# Fitting a nanobody to a YlxR family protein

The surface this nanobody covers on its target, a YlxR family protein from Demequina, consists of short strands and neighbouring loops, with leucine and valine side chains lying among polar and acidic ones. Every structure and binding effect described here is a computed estimate, plausible but never measured.

Target sequence: MTLSSQPLASRTPASDPSGPVRTCVGCRKLDAQSVLMRVVLDGNLVVADLNRSLPGRGAWLHRSDECLATALQRRAFGRAFRAPQADASGITLES

Starting nanobody: QVQLQESGGGLVQAGGSLRLSCAASGNSRLLALMGWYRQAPGKEREFVAAIIRSGGAGYADSVKGRFTISRDNAKNTVYLQMNSLKPEDTAVYYCASGFKKYWGQGTQVTVSS

Co-folded model of the target and the binder:
């Protein structure tokens, strides 16, 4: 049973339930920006932008070990940043 | 492993300025993203500002234009210049790194009217 007046917003319990959606670079599925982690590139280092406040090109990732592992295996950060030397080995998920 | 030590807090009148410092040591990858958070009595800890090694900085809306975060990578020290202080800025200010895994003990900032 679907609620026609509440499409994607009801899936996001964040402070803005109708906020933008982004594609996870790991699993390639859409989800609300509020449940994804933004990352940015600092030199060659991929850095988590925990408060979505840092400038620059962003990429988005589910806060899950599976999506992080998939992104690393597929070299998704290098593609997302157009930076083949991107180093995401230091990314750890918030507990 | 990371160690963080804040300093520079104190009592200041509204409209005044303070400069906080956060001396950091430890694993350099864990110091790439550093930031300031604050907690007023009875409130949740809230984001203030963050900075990466290249100098890119981000701010909470409530402090934009008044606070400036900066860093000296040679000294592993992050600064928060706080101008035009308001009583609402009264809080314990915490330095953080390692995706909010490591925190200092905090420094009190009190802004009197």
């Amino acid at each position: 049973m679907t609620l026609s007046s509440q499409p994607l917003a009801s899936r996001t319990p964040a402070s803005d339930p109708s906020g933008p959606v982004r594609t996870c670079v790991g699993c390639r599925k859409l989800d609300a920006q509020s449940v994804l982690m933004r990352v940015v590139l600092d030199g060659n280092l991929v850095v988590a932008d925990l408060n979505r406040s840092l400038p620059g090109r962003g990429a988005w990732l589910h806060r899950s070990d599976e999506c992080l592992a998939t992104a690393l295996q597929r070299r998704a950060f290098g593609r997302a940043f157009r930076a083949p030397q991107a180093d995401a080995s230091g990314i750890t998920l918030e507990s | 492993q990371v160690q963080l030590q804040e300093s520079g807090g104190g009592l200041v009148q509204a409209g005044g300025s303070l400069r906080l410092s956060c001396a950091a040591s430890g694993n350099s990858r864990l110091l790439a993203l550093m930031g300031w958070y604050r907690q007023a009595p009875g409130k949740e800890r809230e984001f203030v500002a963050a900075i990466i090694r290249s100098g890119g900085a981000g701010y909470a809306d409530s402090v934009k234009g008044r606070f400036t975060i900066s860093r000296d990578n040679a000294k592993n020290t992050v600064y928060l210049q706080m101008n035009s202080l308001k009583p609402e800025d009264t809080a314990v200010y915490y330095c953080a790194s390692g995706f909010k895994k490591y925190w200092g003990q905090g420094t009190q900032v009190t802004v009197s009217s």

Residues are numbered sequentially along each chain, not by an antibody scheme. Edited residues always belong to the nanobody, whose binding loops are CDR1, CDR2 and CDR3. Each design is built on and compared with the current lead, initially the starting sequence.

## 1. Ala50 and Gly58

The first design changes Ala50 to His and Gly58 to Asn. Both original CDR2 residues lightly brush target Ser53 and Leu54. The pair is predicted to be deleterious, and the lead stands. No reliable binding arrangement emerges; crowding is plausible, but either edit could be responsible.

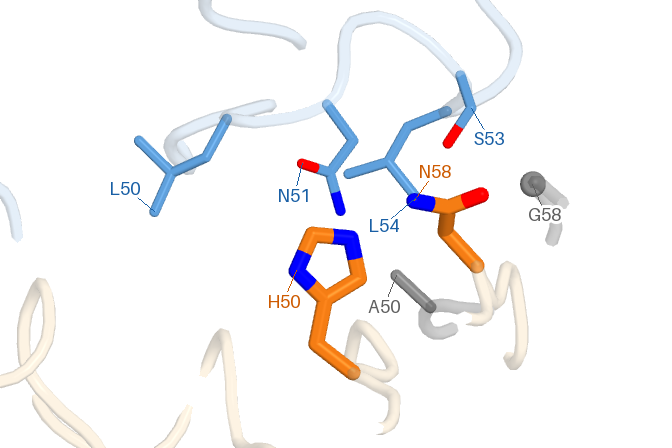
Ala50 to His and Gly58 to Asn near target Ser53 and Leu54, with old side chains gray, new ones orange and target residues blue. Throughout, dashed lines are the polar contacts of just the one model drawn; the text counts only contacts that most of the models share.

## 2. Ile51 and Gly58

This design combines Ile51 to Glu with Gly58 to His. Ile51, also in CDR2, has no consistent target contact, while Gly58 skims target Ser53 and Leu54. It ranks far worse and is dropped. Its placement is uncertain, and the effects of added charge and added bulk cannot be separated.

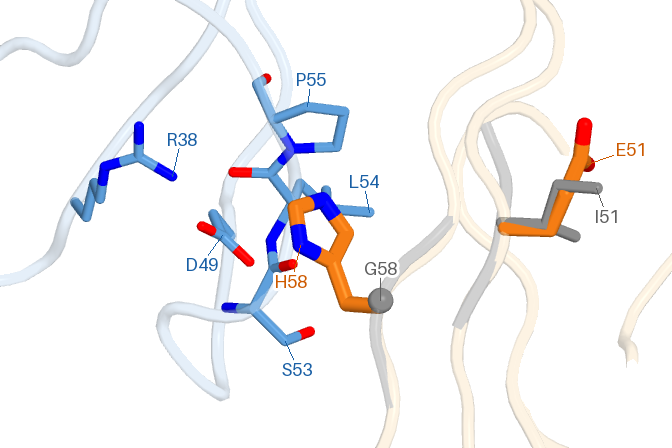
Ile51 to Glu and Gly58 to His, laid onto the lead's pose near target Ser53, Leu54 and Pro55.

## 3. Gly56

Changing Gly56 to His alters a CDR2 residue that grazes target Leu54 and Pro55. The design comes out behind in the prediction and is set aside. Its docking is unresolved. Glycine permits backbone angles that other residues resist, and this turn may need them.

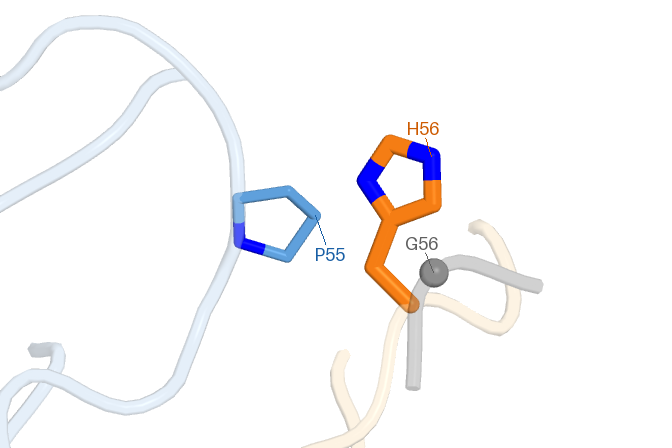
Gly56 to His beside target Pro55.

## 4. Arg29

In CDR1, Arg29 forms a salt bridge with target Asp87 and a hydrogen bond with target Ser89. The edit is Arg29 to Leu. Predicted affinity increases, and this design becomes the current lead.

Leu29 gives up both polar interactions and rests against target Leu45. Exposed salt bridges often contribute little because water competes for the charges, so covering a hydrophobic side chain is probably the better exchange.

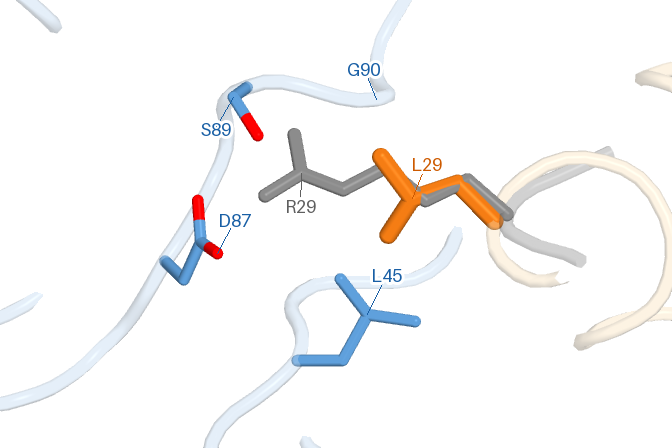
Arg29 to Leu among target Leu45, Asp87 and Ser89.

## 5. Phe99 and Lys100

Two CDR3 edits come together, Phe99 to Gln and Lys100 to Glu. Phe99 lies against target Ala48, Leu50, Gly90 and Ile91, and Lys100 against target Leu50. The design is predicted to bind much more tightly and takes over as the current lead.

Gln99 contacts target Ala48 and Thr92, hydrogen bonding to the latter's backbone. Glu100 still touches target Leu50 and forms a salt bridge with target Arg11. Elsewhere, binder Leu33 meets target Leu54, and framework residues Tyr37 and Glu44 reach Leu8 and Ala9 in the target's N-terminal segment. Better polar pairing may explain the gain, but neither edit can claim it alone.

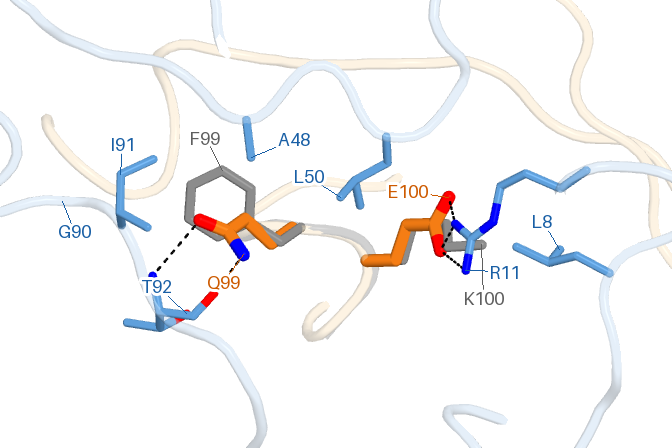
Phe99 to Gln and Lys100 to Glu near target Arg11, Ala48, Leu50 and Thr92, with the old binder laid onto the new pose.

## 6. Ile51

The edit Ile51 to Lys replaces a residue that now just reaches target Leu54. Predicted affinity decreases sharply, so the lead stays. No dependable complex is modelled. This position usually faces a nanobody's core, and burying a charge, whether lysine or the earlier glutamate, may unsettle CDR2.

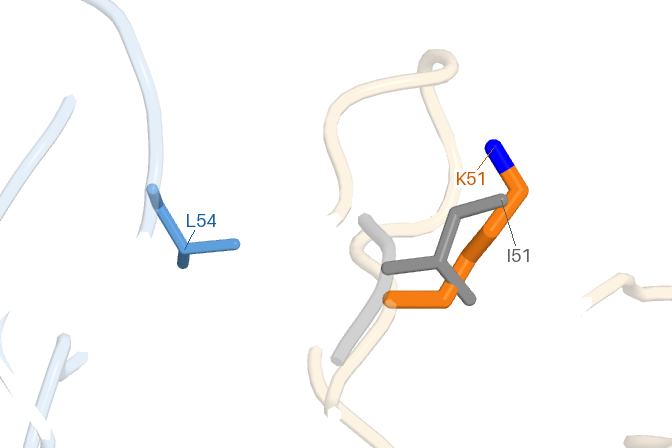
Ile51 to Lys near target Leu54.

## 7. Glu100

Glu100 pairs with target Arg11 and leans on target Leu50. Changing Glu100 to Tyr is predicted to be neutral, and glutamate is retained.

Tyr100 keeps the leucine contact without the salt bridge, and the contacts gained by binder Leu33, Tyr37 and Glu44 disappear. These interactions therefore seem dispensable, unless the ring compensates for them.

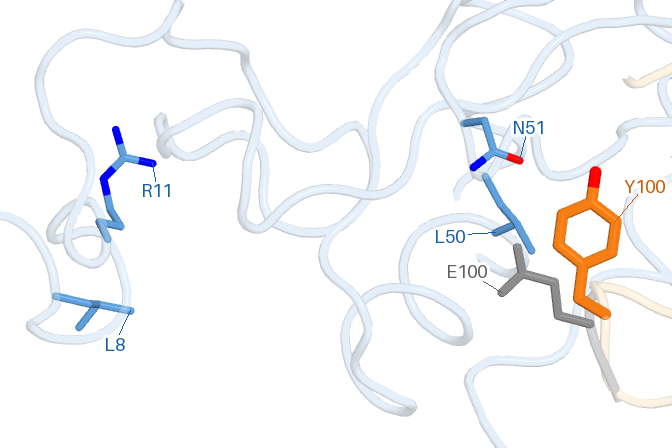
Glu100 to Tyr near target Arg11 and Leu50.

## 8. Gly56

This design changes Gly56 to Pro, where the glycine lightly touches target Leu54 and Pro55. It ranks worse and is discarded. Pro56 does settle against target Pro55, but as with histidine, giving up glycine's backbone freedom may be the greater cost.

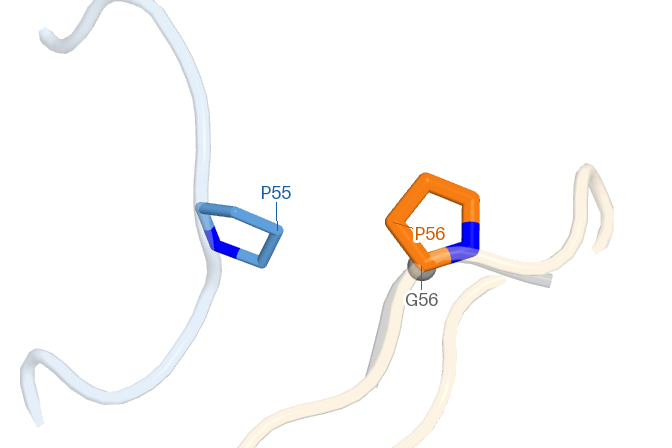
Gly56 to Pro beside target Pro55.

## 9. Gln99 and Glu100

The edits are Gln99 to Arg and Glu100 to Asp. Gln99 engages target Ala48 and Thr92, and Glu100 target Arg11 and Leu50. The design comes out far behind in the prediction, leaving the lead in place.

Arg99 keeps glutamine's contacts, touches target Leu50 and bonds to the Thr92 side chain too. The shorter Asp100 retains the leucine but misses target Arg11. Binder Leu33, Tyr37 and Glu44 lose their added contacts. Tyr100 suffered the same losses without penalty, so the contacts do not explain this result.

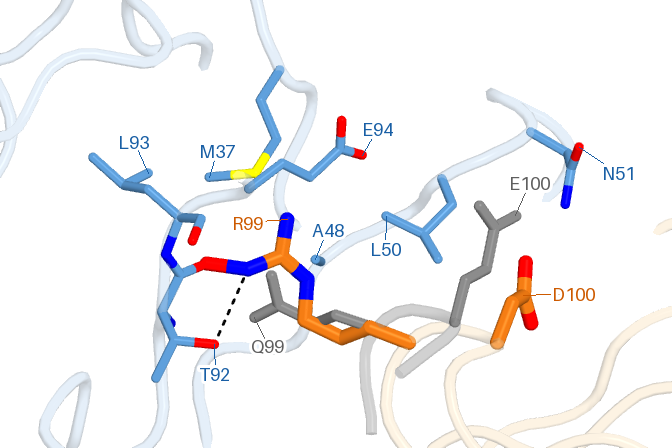
Gln99 to Arg and Glu100 to Asp near target Ala48, Leu50 and Thr92.

## 10. Ala32 and Gly58

Here Ala32 to Leu accompanies Gly58 to Tyr. Ala32, in CDR1, grazes target Leu45 and Val47, while Gly58 borders target Ser53 and Leu54. The combination is predicted to be strongly deleterious and is not kept. The nanobody finds no convincing placement, perhaps because one or both larger side chains lack room.

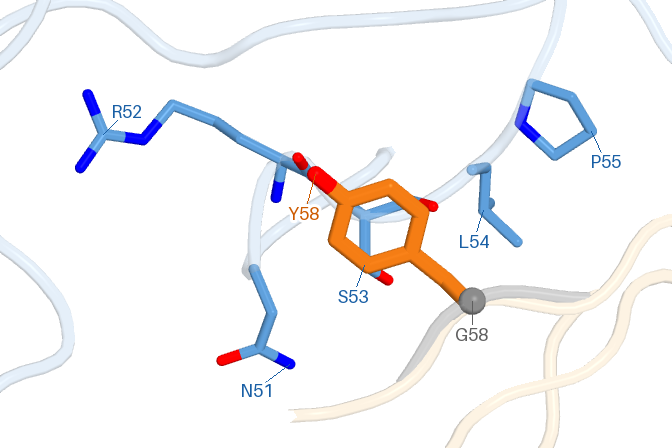
Gly58 to Tyr, laid onto the lead's pose near target Ser53, Leu54 and Pro55.

## 11. Gln99

The edit Gln99 to Tyr replaces the residue that touches target Ala48 and bonds to the target Thr92 backbone. Predicted affinity is about the same, and glutamine stays.

The binder shifts, and its Tyr37, Glu44 and Arg45 release the target's N-terminal segment. Tyr99 lies on target Val47, Ala48 and Leu50 and bonds to the Ala48 backbone. Apparently a ring with a polar tip offers a comparable fit.

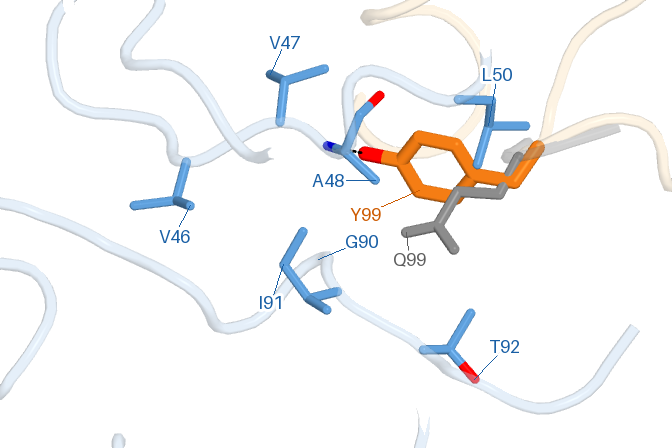
Gln99 to Tyr near target Val47, Ala48, Leu50 and Thr92.

## 12. Tyr102

Tyr102, at the end of CDR3, has no persistent target contact. With Tyr102 to Pro, the design is predicted to bind much more weakly and is dropped.

Pro102 makes no lasting contact either, yet the binder moves and loses the target's N-terminal segment. Proline restricts the backbone and lacks an amide hydrogen, so it may distort the loop's base.

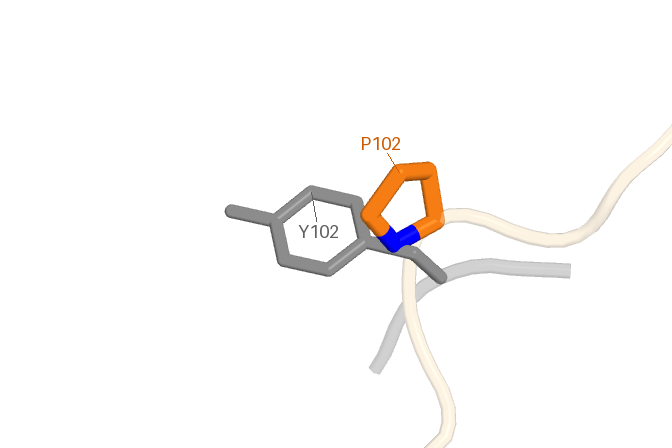
Tyr102 to Pro, with no target residue close enough to draw.

## 13. Ala32 and Ala57

This design makes the edits Ala32 to Ser and Ala57 to Ser. Ala32 skims target Leu45 and Val47; Ala57, in CDR2, skims target Ser53, Leu54 and Pro55. The pair is predicted to be neutral and is not adopted.

Ser32 hydrogen bonds to target Asp42, Ser57 keeps alanine's faint contacts, and the target's N-terminal segment is released. The new bond may merely repay the cost of shedding water.

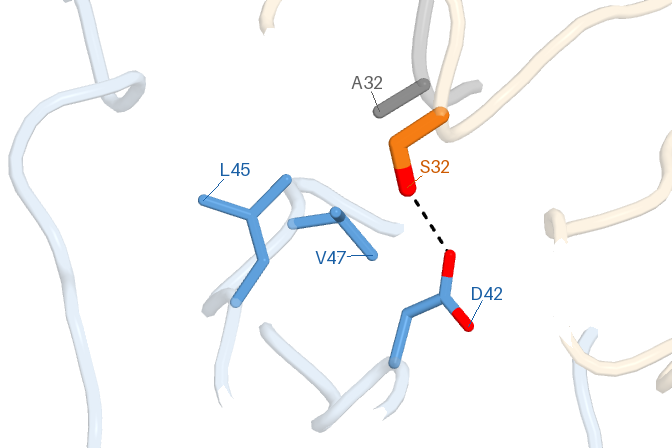
Ala32 to Ser near target Asp42, Leu45 and Val47.

## 14. Glu100

The edit Glu100 to Met replaces the partner of target Arg11 and Leu50. The design ranks about level, so the lead is unchanged.

Met100 still rests on target Leu50, while the salt bridge and the framework's contacts with the N-terminal segment vanish. As with tyrosine, charge appears optional here.

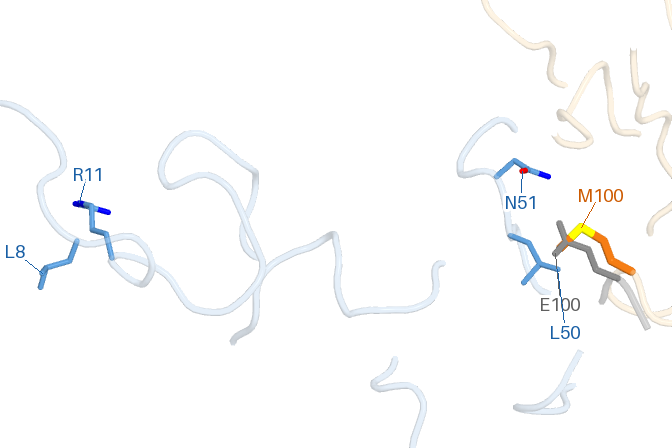
Glu100 to Met near target Arg11 and Leu50.

## 15. Leu33 and Ser54

Next come Leu33 to Ile in CDR1 and Ser54 to Leu in CDR2. Leu33 touches target Leu54, and binder Ser54 bonds to target Asp42 through both backbone and side chain. Predicted affinity hardly changes, and neither edit is kept.

Ile33 preserves its contact, though binder Glu44 loses target Ala9. The binder's new Leu54 lies against target Asp42 and retains the backbone bond, suggesting that the serine hydroxyl is replaceable.

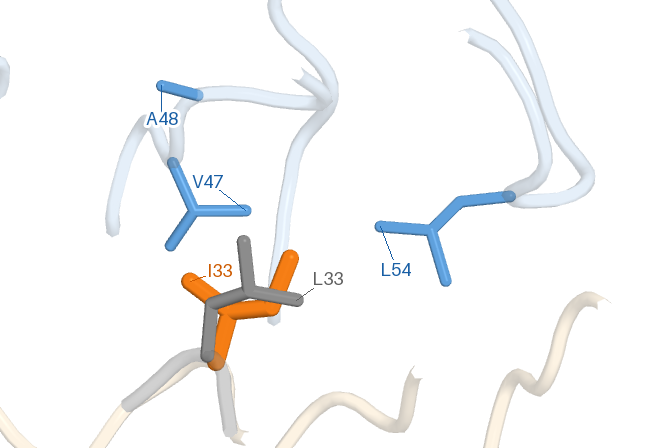
Leu33 to Ile near target Val47, Ala48 and Leu54.

## 16. Leu33 and Ile52

This design pairs Leu33 to Val with Ile52 to Val. Leu33 contacts target Leu54, and Ile52, in CDR2, contacts target Asp42 and Leu54. It comes out ahead in the prediction and becomes the current lead.

Val33 now rests on target Val47, Val52 keeps isoleucine's partners, and the target's N-terminal segment is released. Smaller hydrophobic side chains may let the surfaces seat more comfortably, although the individual contributions are unknown.

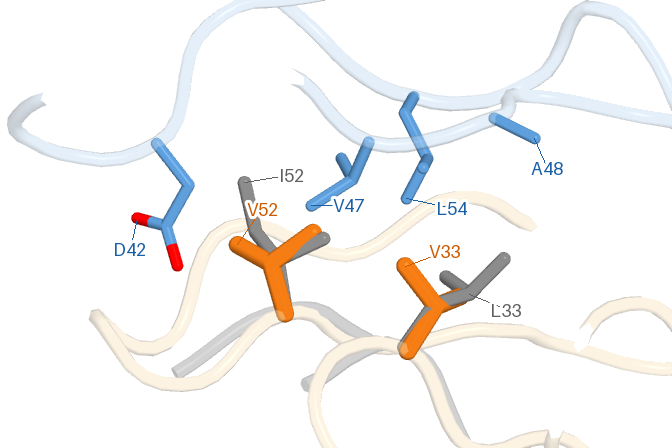
Leu33 to Val and Ile52 to Val near target Asp42, Val47 and Leu54.

## 17. Gly58

Gly58 still just touches target Ser53 and Leu54, and this time the edit is Gly58 to Leu alone. The design ranks far worse, and the lead holds. Its binding arrangement is uncertain, as in every design that replaced this glycine. There is probably too little space for these side chains.

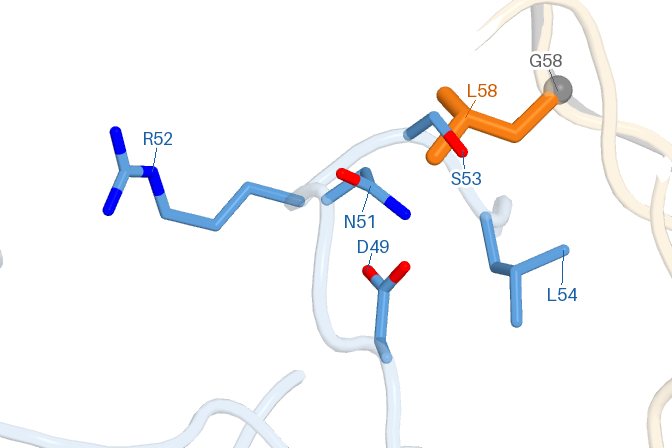
Gly58 to Leu, laid onto the lead's pose near target Asn51, Ser53 and Leu54.

## What this target wants

The best overall is design 16, which carries Arg29 to Leu, Leu33 to Val, Ile52 to Val, Phe99 to Gln and Lys100 to Glu. It ranks far better than the starting nanobody, and its interface is predicted with confidence.

Final nanobody: QVQLQESGGGLVQAGGSLRLSCAASGNSLLLAVMGWYRQAPGKEREFVAAIVRSGGAGYADSVKGRFTISRDNAKNTVYLQMNSLKPEDTAVYYCASGQEKYWGQGTQVTVSS

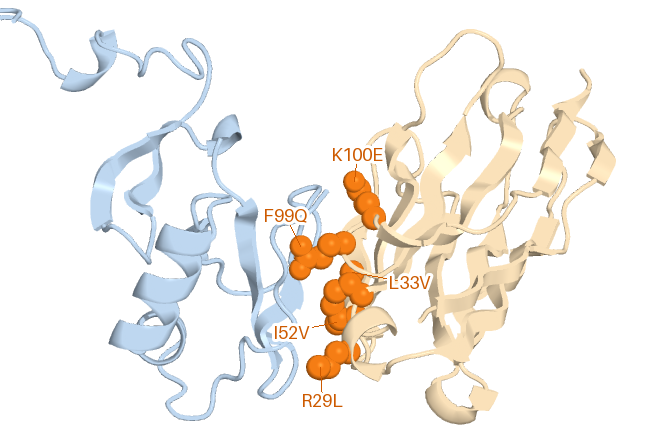
The final complex, with the target pale blue, the binder pale orange and side chains that differ from the start as orange spheres.

The predictions favor modest hydrophobic side chains over the target's hydrophobic patch: binder Leu29 on target Leu45, Val33 on target Val47, and Val52 on target Leu54. Around them, the backbones of binder Arg53 and Ser54 bond to target Asp42. Framework Tyr37 bonds to target Asn51, and framework Phe47 covers target Asn51 and Ser53, though neither was varied.

In CDR3, they favor an uncharged residue at 99 that touches target Ala48 and can bond to the target backbone, such as glutamine or tyrosine. At 100, glutamate, methionine and tyrosine serve about equally against target Leu50. The salt bridge to target Arg11 appears unnecessary and is absent from the final model.

The predictions argue against replacing binder Gly56 or Gly58, putting a charge at 51 or proline at 102, and combining Arg99 with Asp100. Several of these positions hardly meet the target, yet they seem to provide the shape and clearance on which the interface depends.